# Changing an antibody against a phage connector protein

A tryptophan, with its broad, flat ring, sits on a helix of the phage gp6-like head-tail connector protein, in a site otherwise rich in charged side chains. This protein is our target, and the binder is an antibody Fv. Every structure and binding outcome here comes from prediction, and none has been measured.

The target sequence: MMYTIEQARNILRVDGSDNDEQITALVSAIPDYLTETTGYKAKDGVFSPVALTAGRFILWQWYYGENSDVDKVQRVIDCLLKALPAERAVNES

The starting antibody: VH: QVQLVQSGAEVKKPGSSVKVSCKASGGSFKYYQTNWVRQAPGQGLEWMGGIFLVPDKTNYAQKFQGRVTITADKSTSTAYMELSSLRSEDTAVYYCARPPQGEYGPYYDMGVWGQGTTVTVSS VL: QSVLTQPPSASGTPGQRVTISCSGSSSISDDSYFNWYQQLPGTAPKLLIYDDDERPSGVPDRFSGSKSGTSASLAISGLQSEDEADYYCAASAYSLREAVFGGGIKLTVL

Predicted structure:
Amino acid sequence: MMYTIEQARNILRVDGSDNDEQITALVSAIPDYLTETTGYKAKDGVFSPVALTAGRFILWQWYYGENSDVDKVQRVIDCLLKALPAERAVNES
Amino acid sequence: QVQLVQSGAEVKKPGSSVKVSCKASGGSFKYYQTNWVRQAPGQGLEWMGGIFLVPDKTNYAQKFQGRVTITADKSTSTAYMELSSLRSEDTAVYYCARPPQGEYGPYYDMGVWGQGTTVTVSS
Amino acid sequence: QSVLTQPPSASGTPGQRVTISCSGSSSISDDSYFNWYQQLPGTAPKLLIYDDDERPSGVPDRFSGSKSGTSASLAISGLQSEDEADYYCAASAYSLREAVFGGGIKLTVL
């Protein structure tokens, strides 16, 4: 998992476990999202700092949607995703 | 290279509905918004709405609220747009469109377009 | 309700620089971004500019976009006869949950 459920709750500022099923589903989709949109893959299950940072903003945006500062968050995500292609495995073949 | 292939032309009577399909291939489907855009003869482009599947969300232009339904089938990578209570003014080419794979935003940077589906509404 | 306003037509001669404008109403968010589309007769639109000023791969650098507040501009330098087309601006923001197109502008190359 990119984040533990406890880490994800802290990112989202959520108390308690009532939303764990939703949060877990979103967290588990983030690595696939990064791969499908940018080609990024974690090396040996280790996510780079840029990927972890992007994941925090993606999780926030997906969870809160219209109740977040959505345009600002999306611009941050877009910038971070652009940086990931430089970390894409150039040696992938 | 993501490609979008739409269903064929349709001729409809006023008051009926039309459902246009848009099949995606060659790229990620569920993390990019599929948009629907129409163009009446001699007129400009109109965004009708869009859908993305993760997170699952559908948005409609205010003009089409209540008449348009956009759905998608993840297993076939196909989006659908259904427009109900058709009128002659709904005669148009209907496009699906989405962002290209890669460094584009995932919602509205419509760099990939279907071939268009002509819908003619006449009695 | 015209959220985005474009002049209906513009013209230029080969080799000239032409600027095409797009004016947003007060309903356009400061955080909105603008895309530009070119449409040749009988074809689907083609993305020319995204994220205000970025060019997709394959779009010549003589096409450039810019944004000022809620308004956007498309500049075409070294105008060519094949640039004769309709041009649409579009504005998008996640908080608006929609995209809107301008009315389009017909560019004629004389």

Numbering runs sequentially along each chain rather than by an antibody scheme. Binder residues are marked heavy or light, and all others belong to the target. Initially, heavy Val54 and Pro55 rest against that tryptophan, Trp62, the first heavy loop lies along Asp32, Tyr33, Glu36 and Thr37, and the light chain reaches Glu66 and Asp71. Each round is compared with the best sequence so far, the working design.

1. What happens with heavy S28N, Y32Q and P55L together? The variant is predicted to bind far worse and is dropped. The original residues touch Glu36, Thr37 and Trp62, respectively. The variant cannot be placed reliably on the target, so its contacts are unknown and no single change takes the blame.

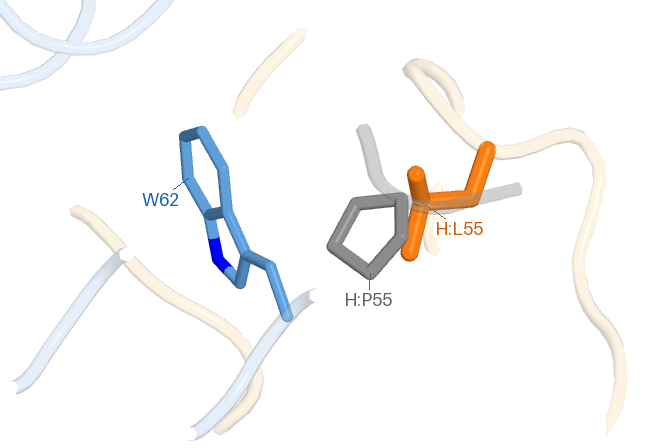
Heavy P55L, overlaid on the earlier pose beside target Trp62, with the old side chain gray, the new one orange and the target blue. Throughout, dashed lines are the polar contacts of just the one model drawn; the text follows the consensus of the predictions, so the two can differ.

2. How do heavy Y107R and light S95D fare? They rank lower. Heavy Tyr107 only grazes Gln74, while light Ser95 hydrogen-bonds to Asp71. An aspartate there might repel Asp71, though there is no dependable new structure to check.

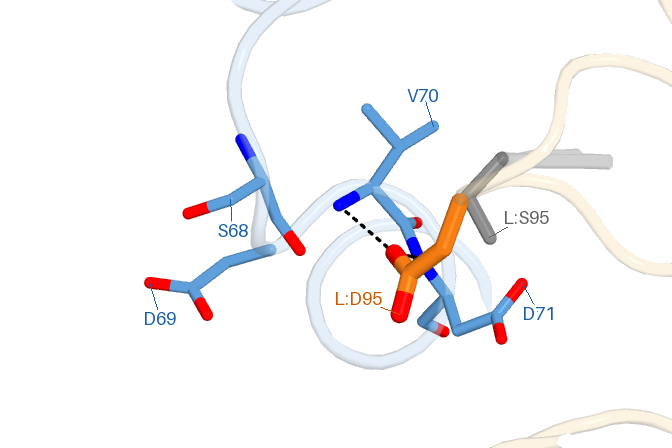
Light S95D near target Ser68, Asp69, Val70 and Asp71.

3. What about heavy Q101P with light E54D? The pair is predicted to weaken binding. Heavy Gln101 donates a hydrogen bond to the backbone of Glu36, which proline cannot do, and light Glu54 has no consistent partner. That makes proline the likelier cause, but the variant's placement is uncertain.

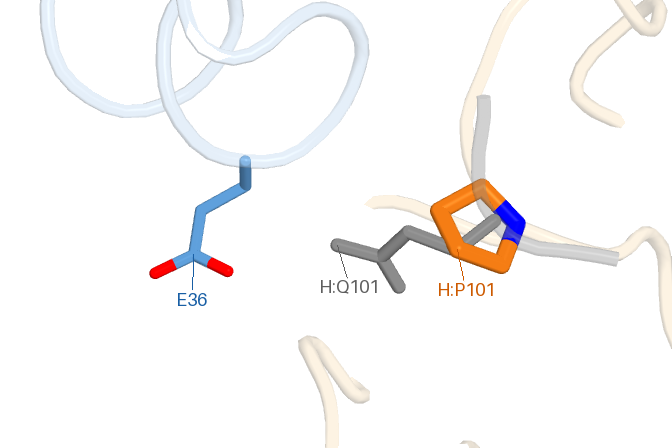
Heavy Q101P beside target Glu36.

4. What does heavy P55I do alone? It is predicted to bind better and joins the working design. Isoleucine keeps proline's contact with Trp62, and heavy Phe52 now meets that ring too. Heavy Gln101 gains a hydrogen bond to Glu36 and light Leu96 reaches Gln74, although polar links to Asp32 are lost. A branched hydrocarbon on a freer backbone may seat the loop better around the tryptophan. The similar leucine in round 1 is never tested alone.

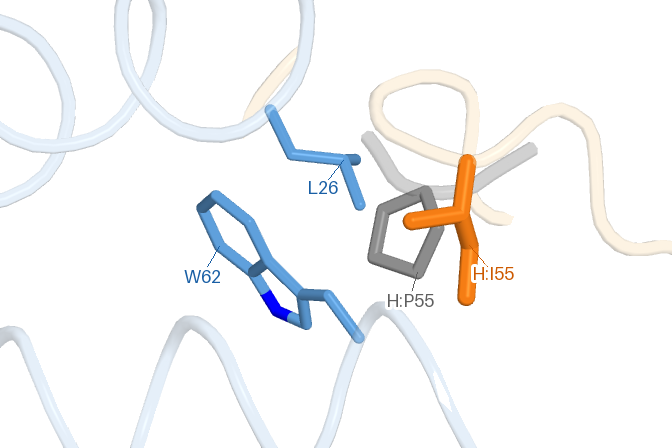
Heavy P55I with target Leu26 and Trp62.

5. Where do heavy Y31N, light S29R and light D51E lead? The result is expected to be a much weaker binder. Heavy Tyr31 lies across Asp32, Tyr33 and Glu36, light Ser29 hydrogen-bonds to Asp71, and light Asp51 forms a salt bridge with Lys82. Separate parts of the interface change at once, and no convincing complex emerges.

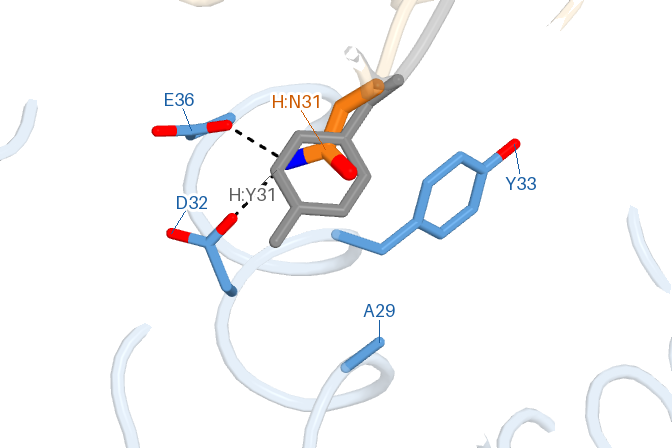
Heavy Y31N among target Ala29, Asp32, Tyr33 and Glu36.

6. How do light D31W and S95V compare? They rank about level with the working design and are not kept. Tryptophan preserves aspartate's contacts with Asp71, Lys72 and Arg75 and also leans on the arginine, while valine, like serine, just brushes Asp71. Gains elsewhere come with the loss of light Leu96's contact with Gln74.

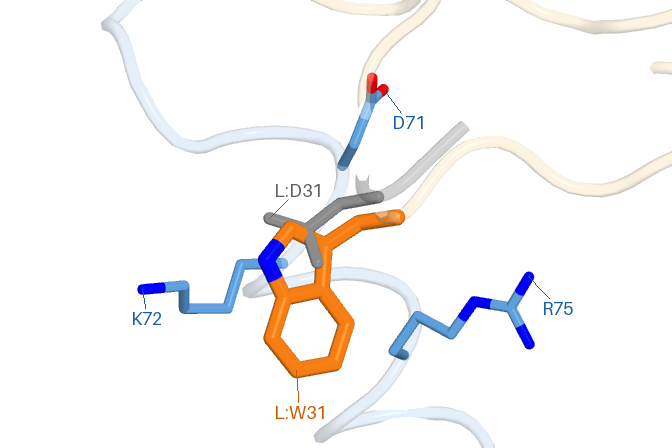
Light D31W beside target Asp71, Lys72 and Arg75.

7. What is the effect of light S92Y? It underperforms in silico. Serine has no regular target contact, whereas tyrosine touches and hydrogen-bonds to Glu66. However, the backbone bond from light Asp31 to Arg75 disappears, as do contacts with Glu36 and Gln74. The large ring may reach its new partner by displacing its neighbours.

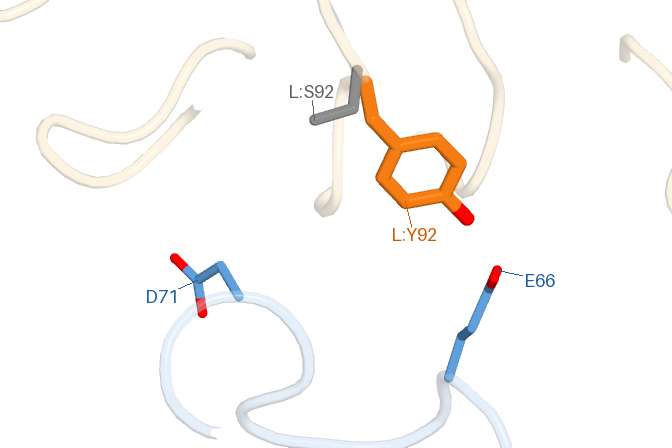
Light S92Y with target Glu66 and Asp71.

8. What comes of heavy G102E with light D52N and E54Y? Predicted binding is far worse. Light Asp52 and Glu54 form salt bridges with Arg75 and Lys82, which neutral replacements cannot make, and heavy Gly102 sits near Glu36, where another acid may be unwelcome. Both explanations are tentative without a reliable model of the complex.

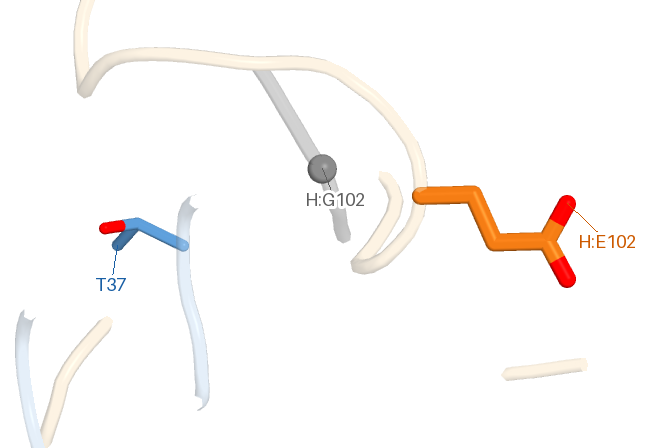
Heavy G102E beside target Thr37.

9. How does heavy Y31K do alongside light S32W? The pair ranks far lower. Lysine replaces the ring lying on the helix around Tyr33, and tryptophan adds bulk where light Ser32's backbone bonds to Arg75. Where the new side chains settle is unresolved.

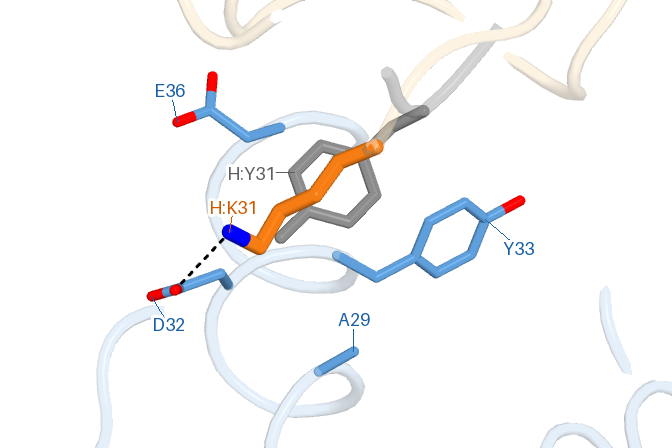
Heavy Y31K among target Ala29, Asp32, Tyr33 and Glu36.

10. And heavy Y31A by itself? It is predicted to bind worse. Alanine still touches Tyr33 and Glu36 but no longer reaches Asp32, and heavy Gln101 loses its hydrogen bond to Glu36, although heavy Ser28 gains one. This isolated change suggests that tyrosine's broad coverage of the helix matters.

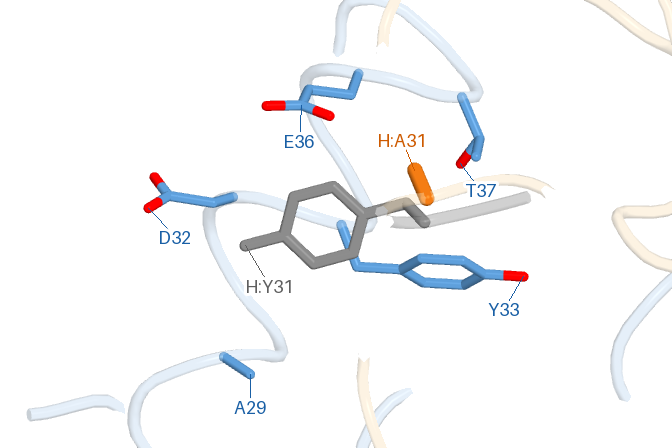
Heavy Y31A with target Asp32, Tyr33, Glu36 and Thr37.

11. What if heavy Y31R comes with light S32N and Y33L? The variant underperforms badly in silico. It gives up both heavy Tyr31 and light Tyr33, the latter resting on Arg75 and hydrogen-bonding to Asp78. It also alters light Ser32 next to Arg75, and no trustworthy structure separates these effects.

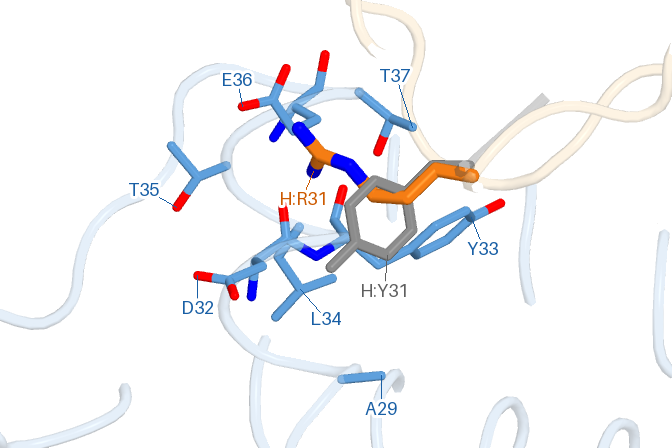
Heavy Y31R, overlaid on the earlier pose near target Asp32, Tyr33 and Glu36.

12. How do heavy Y32E, light D31N and light D51E turn out? They are predicted to weaken binding greatly. The old residues contact Thr37, the region around Asp71, and Lys82, respectively, and the new contacts cannot be assigned. Trading a ring for a negative charge near Glu36 is one plausible cost.

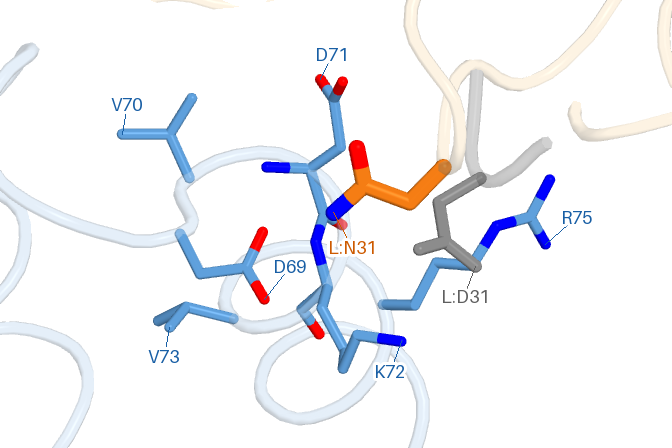
Light D31N, overlaid on the earlier pose near target Asp71, Lys72 and Arg75.

13. What follows from heavy Y32F and P106S? The variant is expected to be a stronger binder, and both changes carry forward. Phenylalanine keeps tyrosine's contact with Thr37 and adds Glu36, while serine gives up proline's contact with target Tyr33. New hydrogen bonds join heavy Tyr31 to Asp32, heavy Tyr107 to Trp62, and the backbones of heavy Gly102 and target Glu36. Removing proline may let the third heavy loop settle, but either change could be responsible.

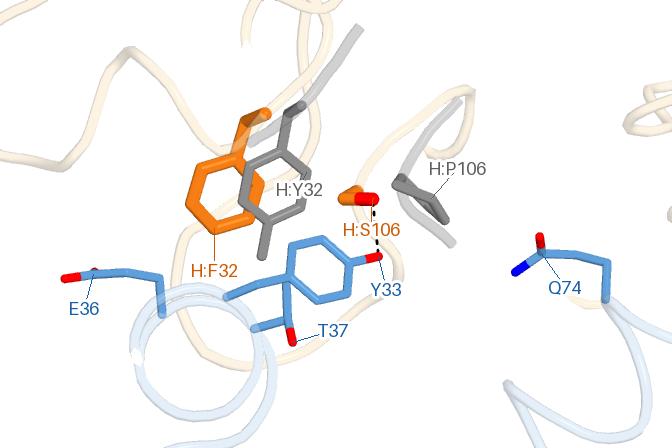
Heavy Y32F and P106S with target Tyr33, Glu36, Thr37 and Gln74.

14. What do light Y33E, E54D and Y94R do together? They outperform the working design in silico, and all are kept. Light Glu33 stays against Arg75, a suitable opposite charge, but trades a hydrogen bond to Asp78 for possible repulsion. Light Asp54 retains the Lys82 salt bridge. Light Arg94 keeps the Gln61 contact and the backbone bond to Asp71 while leaving Val70 and Gln74, and heavy Tyr107 gains a hydrogen bond to Gln61. These mixed shifts do not clearly explain the improvement.

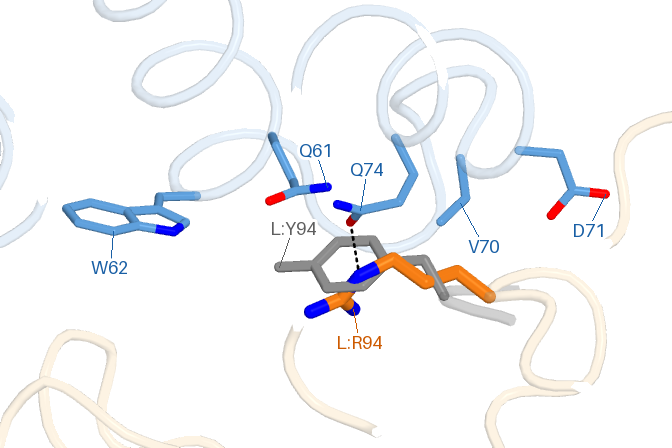
Light Y94R among target Gln61, Trp62, Val70, Asp71 and Gln74.

15. How about heavy F52Y with light S95T? This pair ranks far lower. Heavy Phe52 nestles against Tyr33 and Trp62, whereas tyrosine hydrogen-bonds to Tyr33 instead. Threonine loses serine's bonds to Asp71 and touches Arg75. The antibody shifts, and heavy Tyr107 loses its bonds to Gln61 and Trp62, suggesting that at least one of these positions has little room to spare.

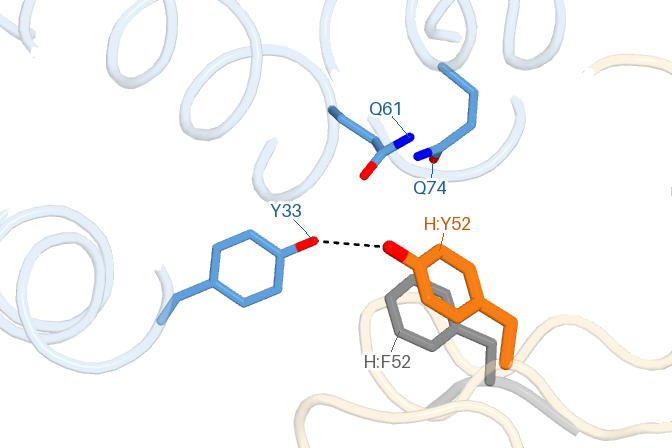
Heavy F52Y near target Tyr33, Gln61 and Gln74, with the old binder overlaid on the new pose.

16. Where do heavy F32H and light D31N land? Predicted binding is essentially unchanged, so the working design stays. Histidine covers Glu36 and Thr37 as phenylalanine does, and asparagine remains on Asp71 while adding a backbone bond to Arg75. That gain may be offset by lost bonds to Glu36, Thr37 and Asp71 elsewhere.

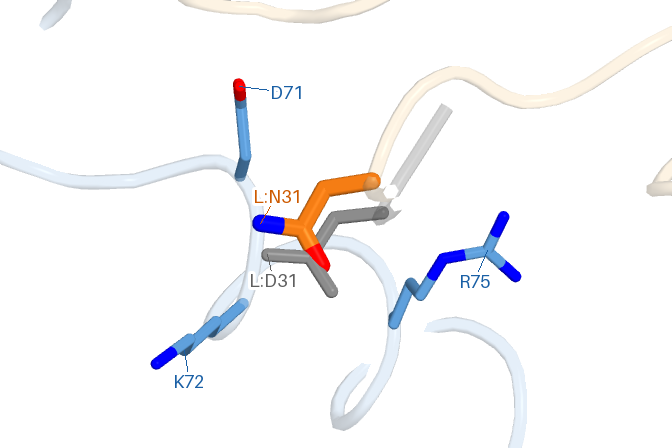
Light D31N beside target Asp71, Lys72 and Arg75.

17. What results from heavy S28G, heavy E103R and light R97Q? The variant is expected to be a weaker binder. Glutamine keeps the Glu66 contact and adds a hydrogen bond, but glycine hardly reaches Glu36, where serine rested. Heavy positions 103 and 104 also lose their backbone bonds to Thr37, which may outweigh the light chain's gain.

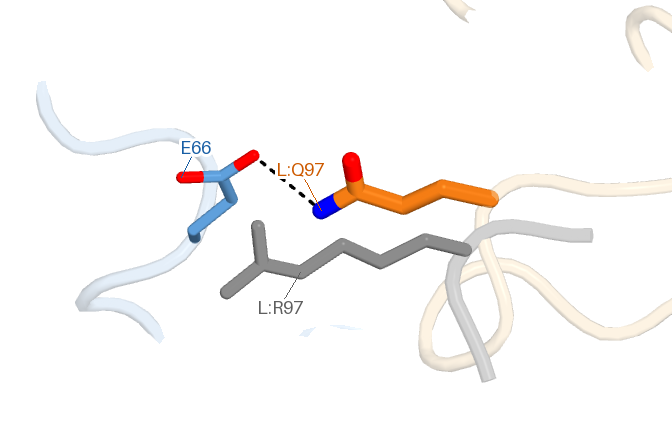
Light R97Q beside target Glu66.

The best design is the one from round 14, carrying heavy Y32F, P55I and P106S with light Y33E, E54D and Y94R. It is predicted to bind far better than the start, and its interface is modelled with confidence.

Its sequence: VH: QVQLVQSGAEVKKPGSSVKVSCKASGGSFKYFQTNWVRQAPGQGLEWMGGIFLVIDKTNYAQKFQGRVTITADKSTSTAYMELSSLRSEDTAVYYCARPPQGEYGSYYDMGVWGQGTTVTVSS VL: QSVLTQPPSASGTPGQRVTISCSGSSSISDDSEFNWYQQLPGTAPKLLIYDDDDRPSGVPDRFSGSKSGTSASLAISGLQSEDEADYYCAASARSLREAVFGGGIKLTVL

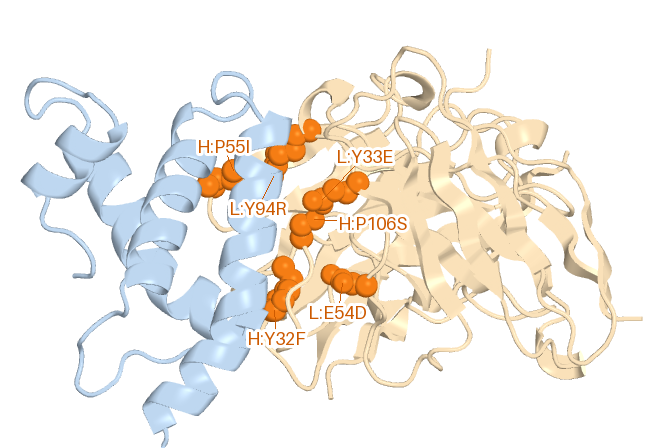
The final complex, with the target pale blue, the binder pale orange and side chains that differ from the start as orange spheres.

What does this target want from a binder? Around Trp62, the predictions favor hydrophobic side chains: heavy Phe52, Val54 and Ile55, the last being the only improvement traced to a single change. Along the helix from Asp32 to Thr37, they favor rings, with tyrosine at heavy 31 and phenylalanine, or perhaps histidine, at heavy 32.

In the best model, heavy Gln101 hydrogen-bonds to Glu36, and the backbone of heavy 102 to 104 pairs with Glu36 and Thr37. Heavy Tyr104 bonds to Gln74 and Asp78, and heavy Tyr107 to Gln61 and Trp62. Small serines at light 29 and 95 meet Asp71, while acids at light 51 and 54 meet Lys82.

The predictions argue against shrinking heavy Tyr31 or putting a large ring at light 92. Less directly, since these changes come in groups, they disfavor proline at heavy 101, tyrosine at heavy 52, and added acids at heavy 32, heavy 102 or light 95, close to the target's own.